# Reading the interface between a minibinder and a DUF2231 protein

The target is a DUF2231 domain-containing protein from Micrococcales. Its binding site is mostly helical, with nonpolar side chains interspersed among polar and acidic ones, and a short stretch of loop at one end.

Target sequence: MTSHCQRREAPTMTTSQHVHTSTTPESLLTPPMRALENAGALDPAVTAANALSSVITGNESIRDLLRGKRLGHALHPLIIEVPMGTWMSALVLDTLGGSDGRRAARLLTGVGVLSAVPSALTGWAEYSGLQQRDKRVTVVHAGANGAAAALQAGSWFARRAGRHGLGRVLALGGMSAAGLGGYLGGHLSVSRQVGSRDAAYDDGTNGREH

The binder has 65 residues and meets the site with two helices.

Starting binder sequence: MKDKKQKKRDKALKKFEKSHHKSQYDALYYQAKKYGLSPESYEMGKLQINLLYLTMKINFKIMTN

Modelled complex:
Amino acid sequence: MTSHCQRREAPTMTTSQHVHTSTTPESLLTPPMRALENAGALDPAVTAANALSSVITGNESIRDLLRGKRLGHALHPLIIEVPMGTWMSALVLDTLGGSDGRRAARLLTGVGVLSAVPSALTGWAEYSGLQQRDKRVTVVHAGANGAAAALQAGSWFARRAGRHGLGRVLALGGMSAAGLGGYLGGHLSVSRQVGSRDAAYDDGTNGREH
Amino acid sequence: MKDKKQKKRDKALKKFEKSHHKSQYDALYYQAKKYGLSPESYEMGKLQINLLYLTMKINFKIMTN
């Protein structure tokens, strides 16, 4: 049997080890994040998310496309800038555009909601390879982003109905939920990248203890 | 064809996009210093910030015509 376990050749001193020696600060949010990673109460949601992710990643070509294999970079972190920038633009127009900006703010809110769909697909394409603790963080991340999109969709309907004050409040709430999602997404990237940029991603040792 | 009110609005939008772009770069630099981001992560962060800036610039340009 010759499944090459894809052992990378021994690390050389030319790898990015100098970058890794400068890290260790802990934030006030580290204890809540550790609690989230250990929250077994999230496991039913992880089970449901596993089912959803398996549907999206069932076709290898679609999975590889959504993960950004042809781009050479992870696609999800780039594509999310479109809904985020567009929703921010709508809020800026609410503040700086006056009544003349109301139609544009509604349009951009809706464009943001529509562009959130491919953003979510790329995120779920990356989900299936995660450890259980990272899956727990991911379902909260997805929930926060889902809440953000729902609030922005609600903002769109409120703006359509002429309720521009309500539309602005819902959009502010949506951006707050997206901020939480962004923090959780950054944690996933750093936790996965730190464990993977050391040895785990290069040779698979630290992320797979016995 | 723009009156004074539209010129003032357009100037404020352009000032916001420049200020926000600079703030995002300052935040990325702070995170890189504090958490020791790899060169790959720092370059990804720059790509994200530039794409966000371009998105906002296009949105404001289209909507102010």

Every structure and outcome here is computed rather than measured, with the effect of each change judged from a model's assessment of the predicted interface. Each variant is built from, and compared with, the best design so far, called the template.

## The early turns of the second helix

Q: Binder Ser41 sits early in the second helix. What does Ser41→Gln do?

A: Predicted affinity increases. The serine makes no lasting contact with the target, whereas the glutamine rests against target Gln193. Both side chains are polar and uncharged, so the likely advantage is reach: the longer one spans a gap that serine cannot. Gln41 becomes part of the template.

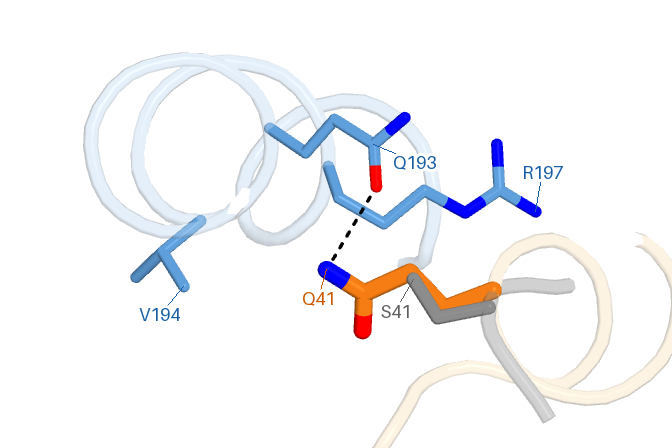
Ser41→Gln near target Gln193, Val194 and Arg197, with the old side chain in gray, the new one in orange and target residues in blue. These views use one predicted model apiece and draw its polar contacts as dashes; some don't hold up in repeat predictions, and the text doesn't count them.

Q: About one turn along, how does the binder fare with Met44→His?

A: It is expected to be a weaker binder. Methionine lies against target His73, Pro77 and Leu78. Histidine keeps those neighbours and adds a hydrogen bond to the backbone of target Ala74. Nearby, however, binder Gln48 loses its hydrogen bonds to target Glu81 and the Pro77 backbone, while gaining contact with Leu78. The rigid ring may fit less easily than flexible methionine, winning its own bond at a neighbour's expense. Met44 stays.

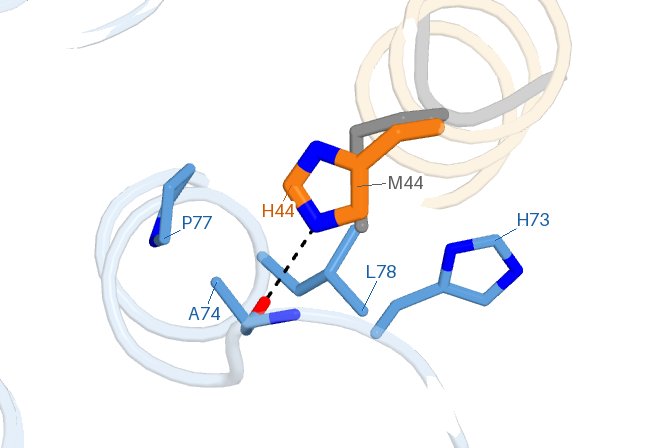
Met44→His beside target His73, Ala74, Pro77 and Leu78.

Q: What happens when Leu47→Val and Gln48→Glu are made together?

A: The variant is far less likely to bind, by the model, which cannot place it reliably on the target. In the template, binder Leu47 touches target His73, and binder Gln48 hydrogen-bonds to target Glu81 and the Pro77 backbone. Glutamate lacks the amide's hydrogen-bond donor and would bring a negative charge up to Glu81, while valine is shorter than leucine and less at home in a helix. Either change could contribute, and neither is kept.

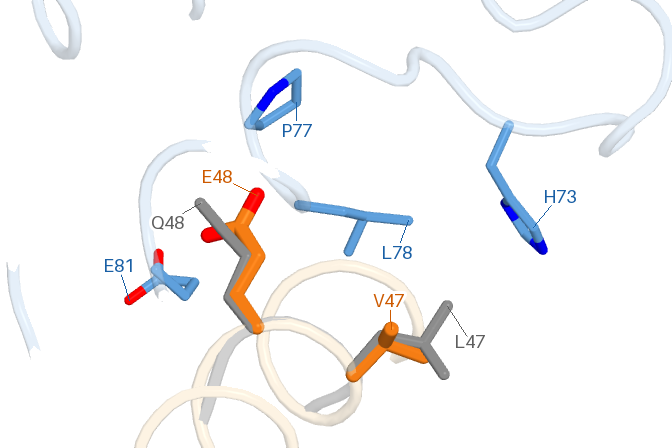
Gln48→Glu and Leu47→Val, laid onto the template's pose, with target His73, Pro77, Leu78 and Glu81.

## The first helix near target Met88

Q: What comes of pairing Glu17→Leu with His20→Phe in the binder's first helix?

A: The modelled interaction gets stronger. The contacts do not explain why: position 17 has no persistent partner on the target before or after, and Phe20 gives up the contact that histidine makes with target Met88. An effect on the binder's own fold is possible, but the two changes cannot be separated here. Both enter the template.

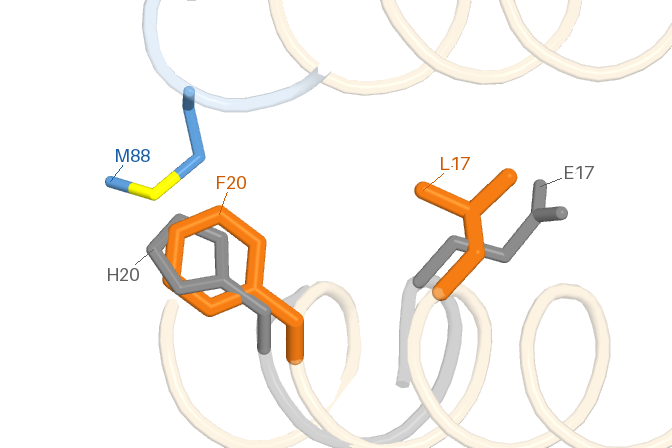
His20→Phe and Glu17→Leu, shown with target Met88.

## The later turns of the second helix

Q: How does the design respond to Thr55→Lys with Met63→Val?

A: Predicted affinity decreases sharply. Binder Thr55 fits against target Val82 and Gly85, and lysine retains only Gly85. Binder Met63 reaches target Ala104 and Leu108, whereas valine meets Leu93 and Ala104. Elsewhere, binder Asn59 loses its hydrogen bond to target Thr86, and binder Met44 leaves target Pro77. Glycine lets another helix approach closely, so a long, charged lysine may be hard to accommodate opposite it, though valine could share the blame. The template stands.

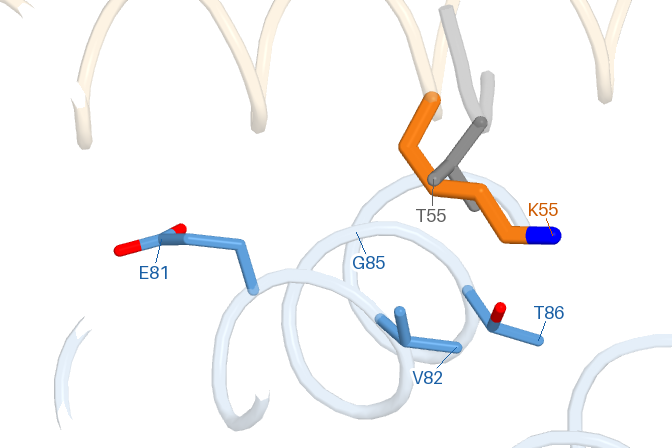
Thr55→Lys facing target Glu81, Val82, Gly85 and Thr86.

Q: What is the effect of Asn59→Glu on its own?

A: This variant is expected to be a much weaker binder. Asparagine hydrogen-bonds to target Thr86 and Ser89 and lies against Leu108. Glutamate keeps the Ser89 bond and still touches Thr86 and Leu108, but the Thr86 bond disappears, and binder Thr55 comes away from target Val82 and Gly85. The extra length and charge probably disturb a close fit between the helices. Asn59 is retained.

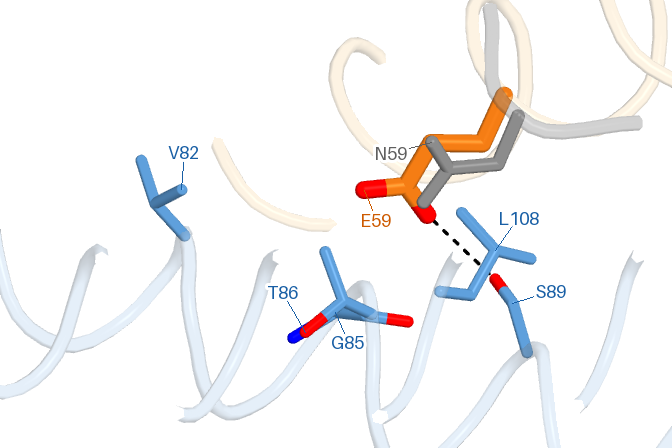
Asn59→Glu among target Val82, Gly85, Thr86, Ser89 and Leu108.

Q: Suppose Asn59→Ile is combined with Phe16→Met in the first helix. What follows?

A: The modelled interaction gets far weaker, and no dependable bound arrangement emerges. In the template, binder Phe16 touches target Val92, and binder Asn59 bonds to target Thr86 and Ser89. Isoleucine's branched hydrocarbon cannot partner those polar residues, and methionine lacks phenylalanine's flat ring. Both are plausible costs, with no new contacts to confirm either. The pair is dropped.

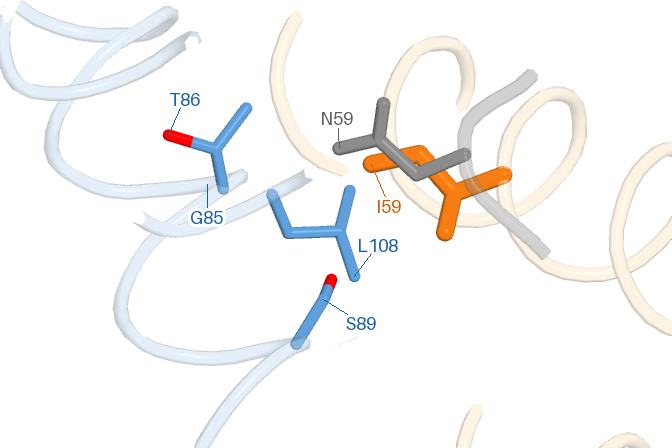
Asn59→Ile with target Gly85, Thr86, Ser89 and Leu108.

Q: And what about Met56→Gln together with Asn59→Ser?

A: Predicted affinity stays about the same. Binder Met56 lies against target Gly85 and Met88, which glutamine only grazes. Serine keeps contact with target Leu108 but forgoes the hydrogen bonds to Thr86 and Ser89. Other contacts may compensate: binder Phe20 meets target Met88, binder Phe60 meets target Leu93, and binder Met63 trades target Leu108 for Asp100. The asparagine's bonds thus seem dispensable in this combination, where the replacement is small and uncharged. The template is unchanged.

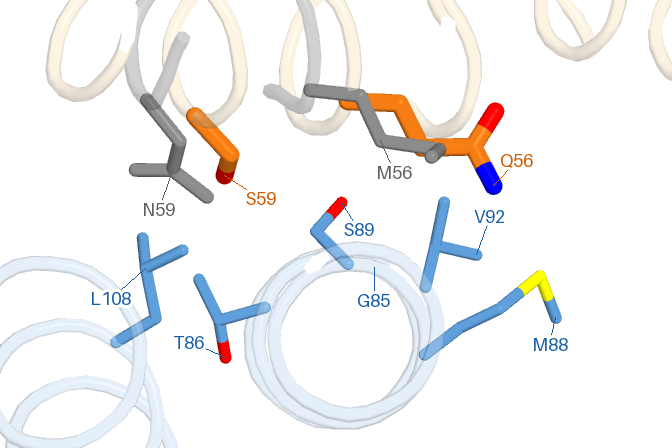
Asn59→Ser and Met56→Gln opposite target Gly85, Thr86, Met88, Ser89 and Leu108.

Q: Where do Thr55→Asp and Phe60→Glu leave the design?

A: By the model, it is much less likely to bind. Aspartate gains a hydrogen bond to the backbone of target Gly85 but loses threonine's contact with Val82. Binder Phe60 covers target Ser89 and Val92, while glutamate finds no stable partner.

The whole binder also shifts. Its Leu13 leaves target Leu93 and Leu96, and its Asn59 bonds to the target's Gly85 backbone in place of Thr86. Carboxylates are costly to remove from water, which probably makes them a poor match for this largely nonpolar surface, though their separate effects are unknown. Neither is carried forward.

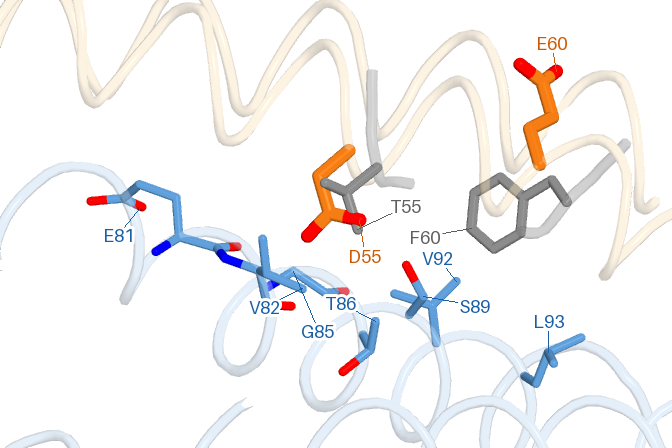
Thr55→Asp and Phe60→Glu along target Val82, Gly85, Ser89, Val92 and Leu93.

Q: Near the binder's C-terminus, what does Met63→Asn do?

A: The modelled interaction gets weaker. Methionine's contacts with target Ala104 and Leu108 give way to one with Leu93, and binder Phe20 picks up target Met88. The neighbours of position 63 have hydrocarbon side chains, so an amide there may shed water without gaining hydrogen bonds in return. The template keeps Met63.

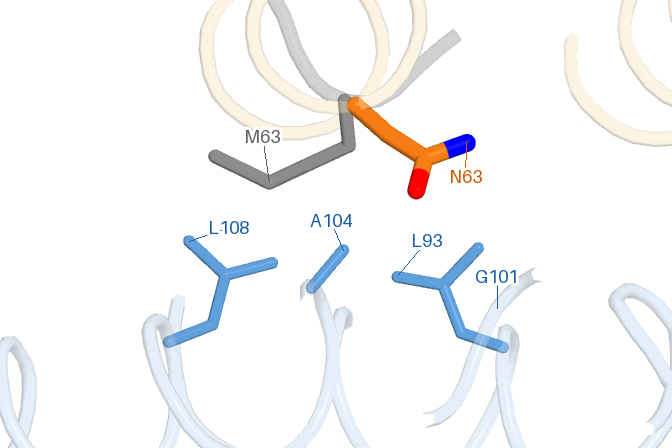
Met63→Asn near target Leu93, Gly101, Ala104 and Leu108.

## Across the face of both helices

Q: What results from Arg9→Thr and Phe16→Trp, both in the first helix?

A: The variant is about as likely to bind as the template, by the model. Binder Arg9 rests on target Gly97, and the shorter threonine merely brushes Leu96 and Gly97. Tryptophan keeps phenylalanine's contact with target Val92 and spreads onto Met88 and Leu96, while binder Phe20 also reaches Met88. A gain at one position may offset a loss at the other, or both may matter little. Neither change is adopted.

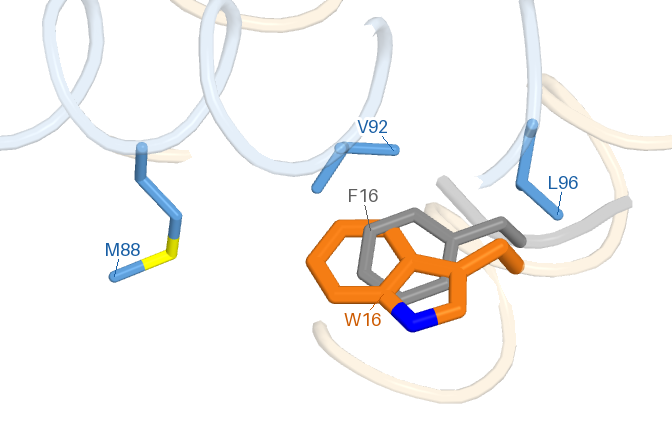
Phe16→Trp beside target Met88, Val92 and Leu96.

Q: Back on the second helix, how does Asn59→Tyr compare with the template?

A: Predicted affinity decreases by a wide margin. The ring touches target Gly85, Thr86, Ser89 and Leu108 but makes none of asparagine's hydrogen bonds. Although binder Phe20 gains target Met88, binder Thr55 loses target Val82 and Gly85, just as it does with Glu59. Since the serine variant also lacks those bonds and holds level, bulk that pries the helices apart is the likelier explanation. Asn59 remains.

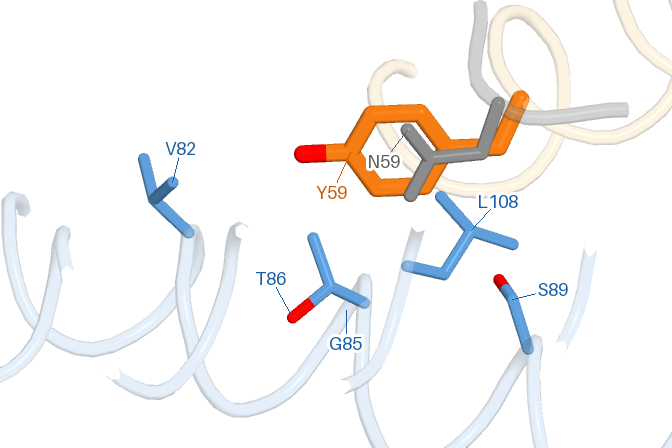
Asn59→Tyr among target Val82, Gly85, Thr86, Ser89 and Leu108.

Q: What happens with Gln6→Val and Phe16→His?

A: The result is expected to be a weaker binder. Position 6 makes no sustained contact with the target in either form. Histidine loses phenylalanine's hold on target Val92 and only skims Leu96. Binder Arg9 and Leu13 lose target Gly97 and Leu93, respectively, although binder Phe20 and Leu52 gain target Met88. A smaller, more polar ring plausibly suits this greasy patch less well, but an effect of Val6 cannot be excluded. Both changes are set aside.

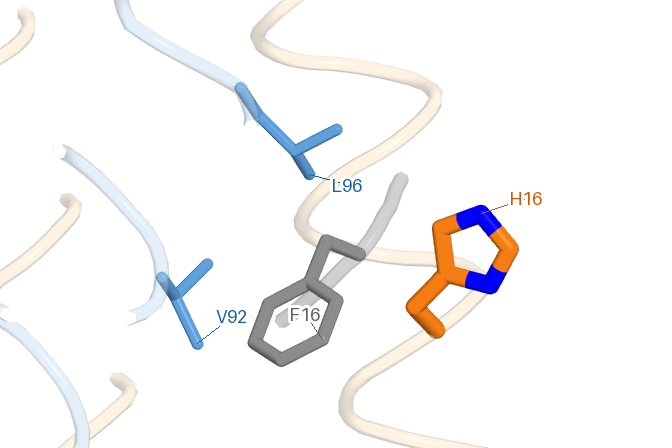
Phe16→His with target Val92 and Leu96.

Q: How does the combination of Gln48→Asp and Phe60→Tyr turn out?

A: The modelled interaction gets much weaker, leaving no trustworthy placement to inspect. Aspartate is shorter than glutamine, cannot donate its hydrogen bonds to target Glu81 and the Pro77 backbone, and may repel Glu81. Tyrosine adds a hydroxyl where binder Phe60 meets target Ser89 and Val92. The resemblance to the Glu48 variant casts suspicion on an acid at this position, though neither variant isolates it. The template stays as it is.

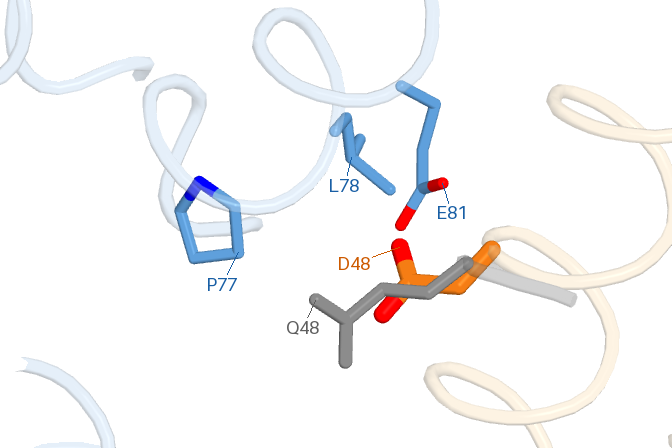
Gln48→Asp near target Pro77, Leu78 and Glu81.

Q: What do Phe20→His, which restores the starting residue, and Met63→Ala do together?

A: Predicted affinity increases. Histidine regains the contact with target Met88 that the template's Phe20 lacks. Alanine touches target Leu93 in place of methionine's Ala104 and Leu108. Asn63 makes the same exchange and fares worse, so alanine's small, nonpolar, helix-friendly character may help, but the credit cannot be divided between positions 20 and 63. Binder Glu40 also comes up against target Asp198, a meeting of like charges that is unlikely to help in itself. Both changes join the template.

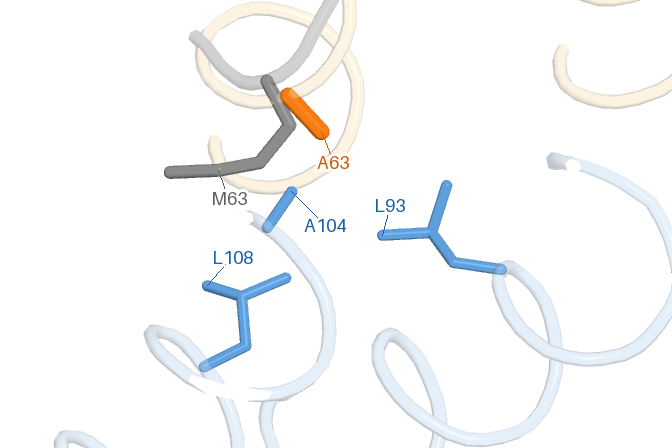
Met63→Ala beside target Leu93, Ala104 and Leu108.

## The interface as a whole

The best design of the series carries Glu17→Leu, Ser41→Gln and Met63→Ala, with histidine back at position 20. It is expected to be a much stronger binder than the start, and its interface is predicted with confidence.

Final binder sequence: MKDKKQKKRDKALKKFLKSHHKSQYDALYYQAKKYGLSPEQYEMGKLQINLLYLTMKINFKIATN

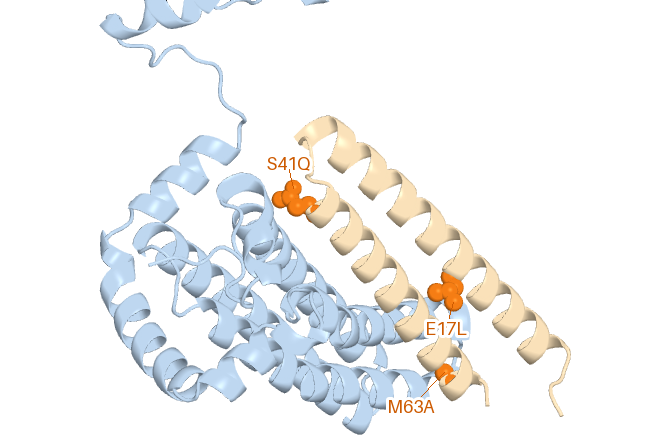
The final complex, with the target in pale blue, the binder in pale orange and side chains that differ from the start as orange spheres.

The predictions favor a binder whose second helix lies closely along the target from Pro77 to Leu93. At one end, that means flexible, nonpolar Met44 rather than histidine, with Leu47 and Leu51 alongside and a neutral amide at position 48 to bond with target Glu81 and the Pro77 backbone. Glutamine is preferred to serine at binder position 41, although its contact with target Gln193 does not persist in the final complex.

Farther along, the predictions favor compact, uncharged side chains at binder positions 55 and 59, namely threonine and asparagine, with Ser59 tolerated alongside Gln56. Binder Phe60 and a nonpolar residue at 63, alanine in the best design, cover target Val92 and Leu93. From the first helix, Leu13, a large hydrophobic ring at 16 and His20 cover the target patch running from Met88 to Leu96.

The clearest things to avoid are glutamate or tyrosine at binder position 59, followed by histidine at 44 and asparagine at 63. On the less certain evidence of paired changes, the predictions also disfavor acids at 48 and 60, either charge at 55, isoleucine at 59 and histidine at 16.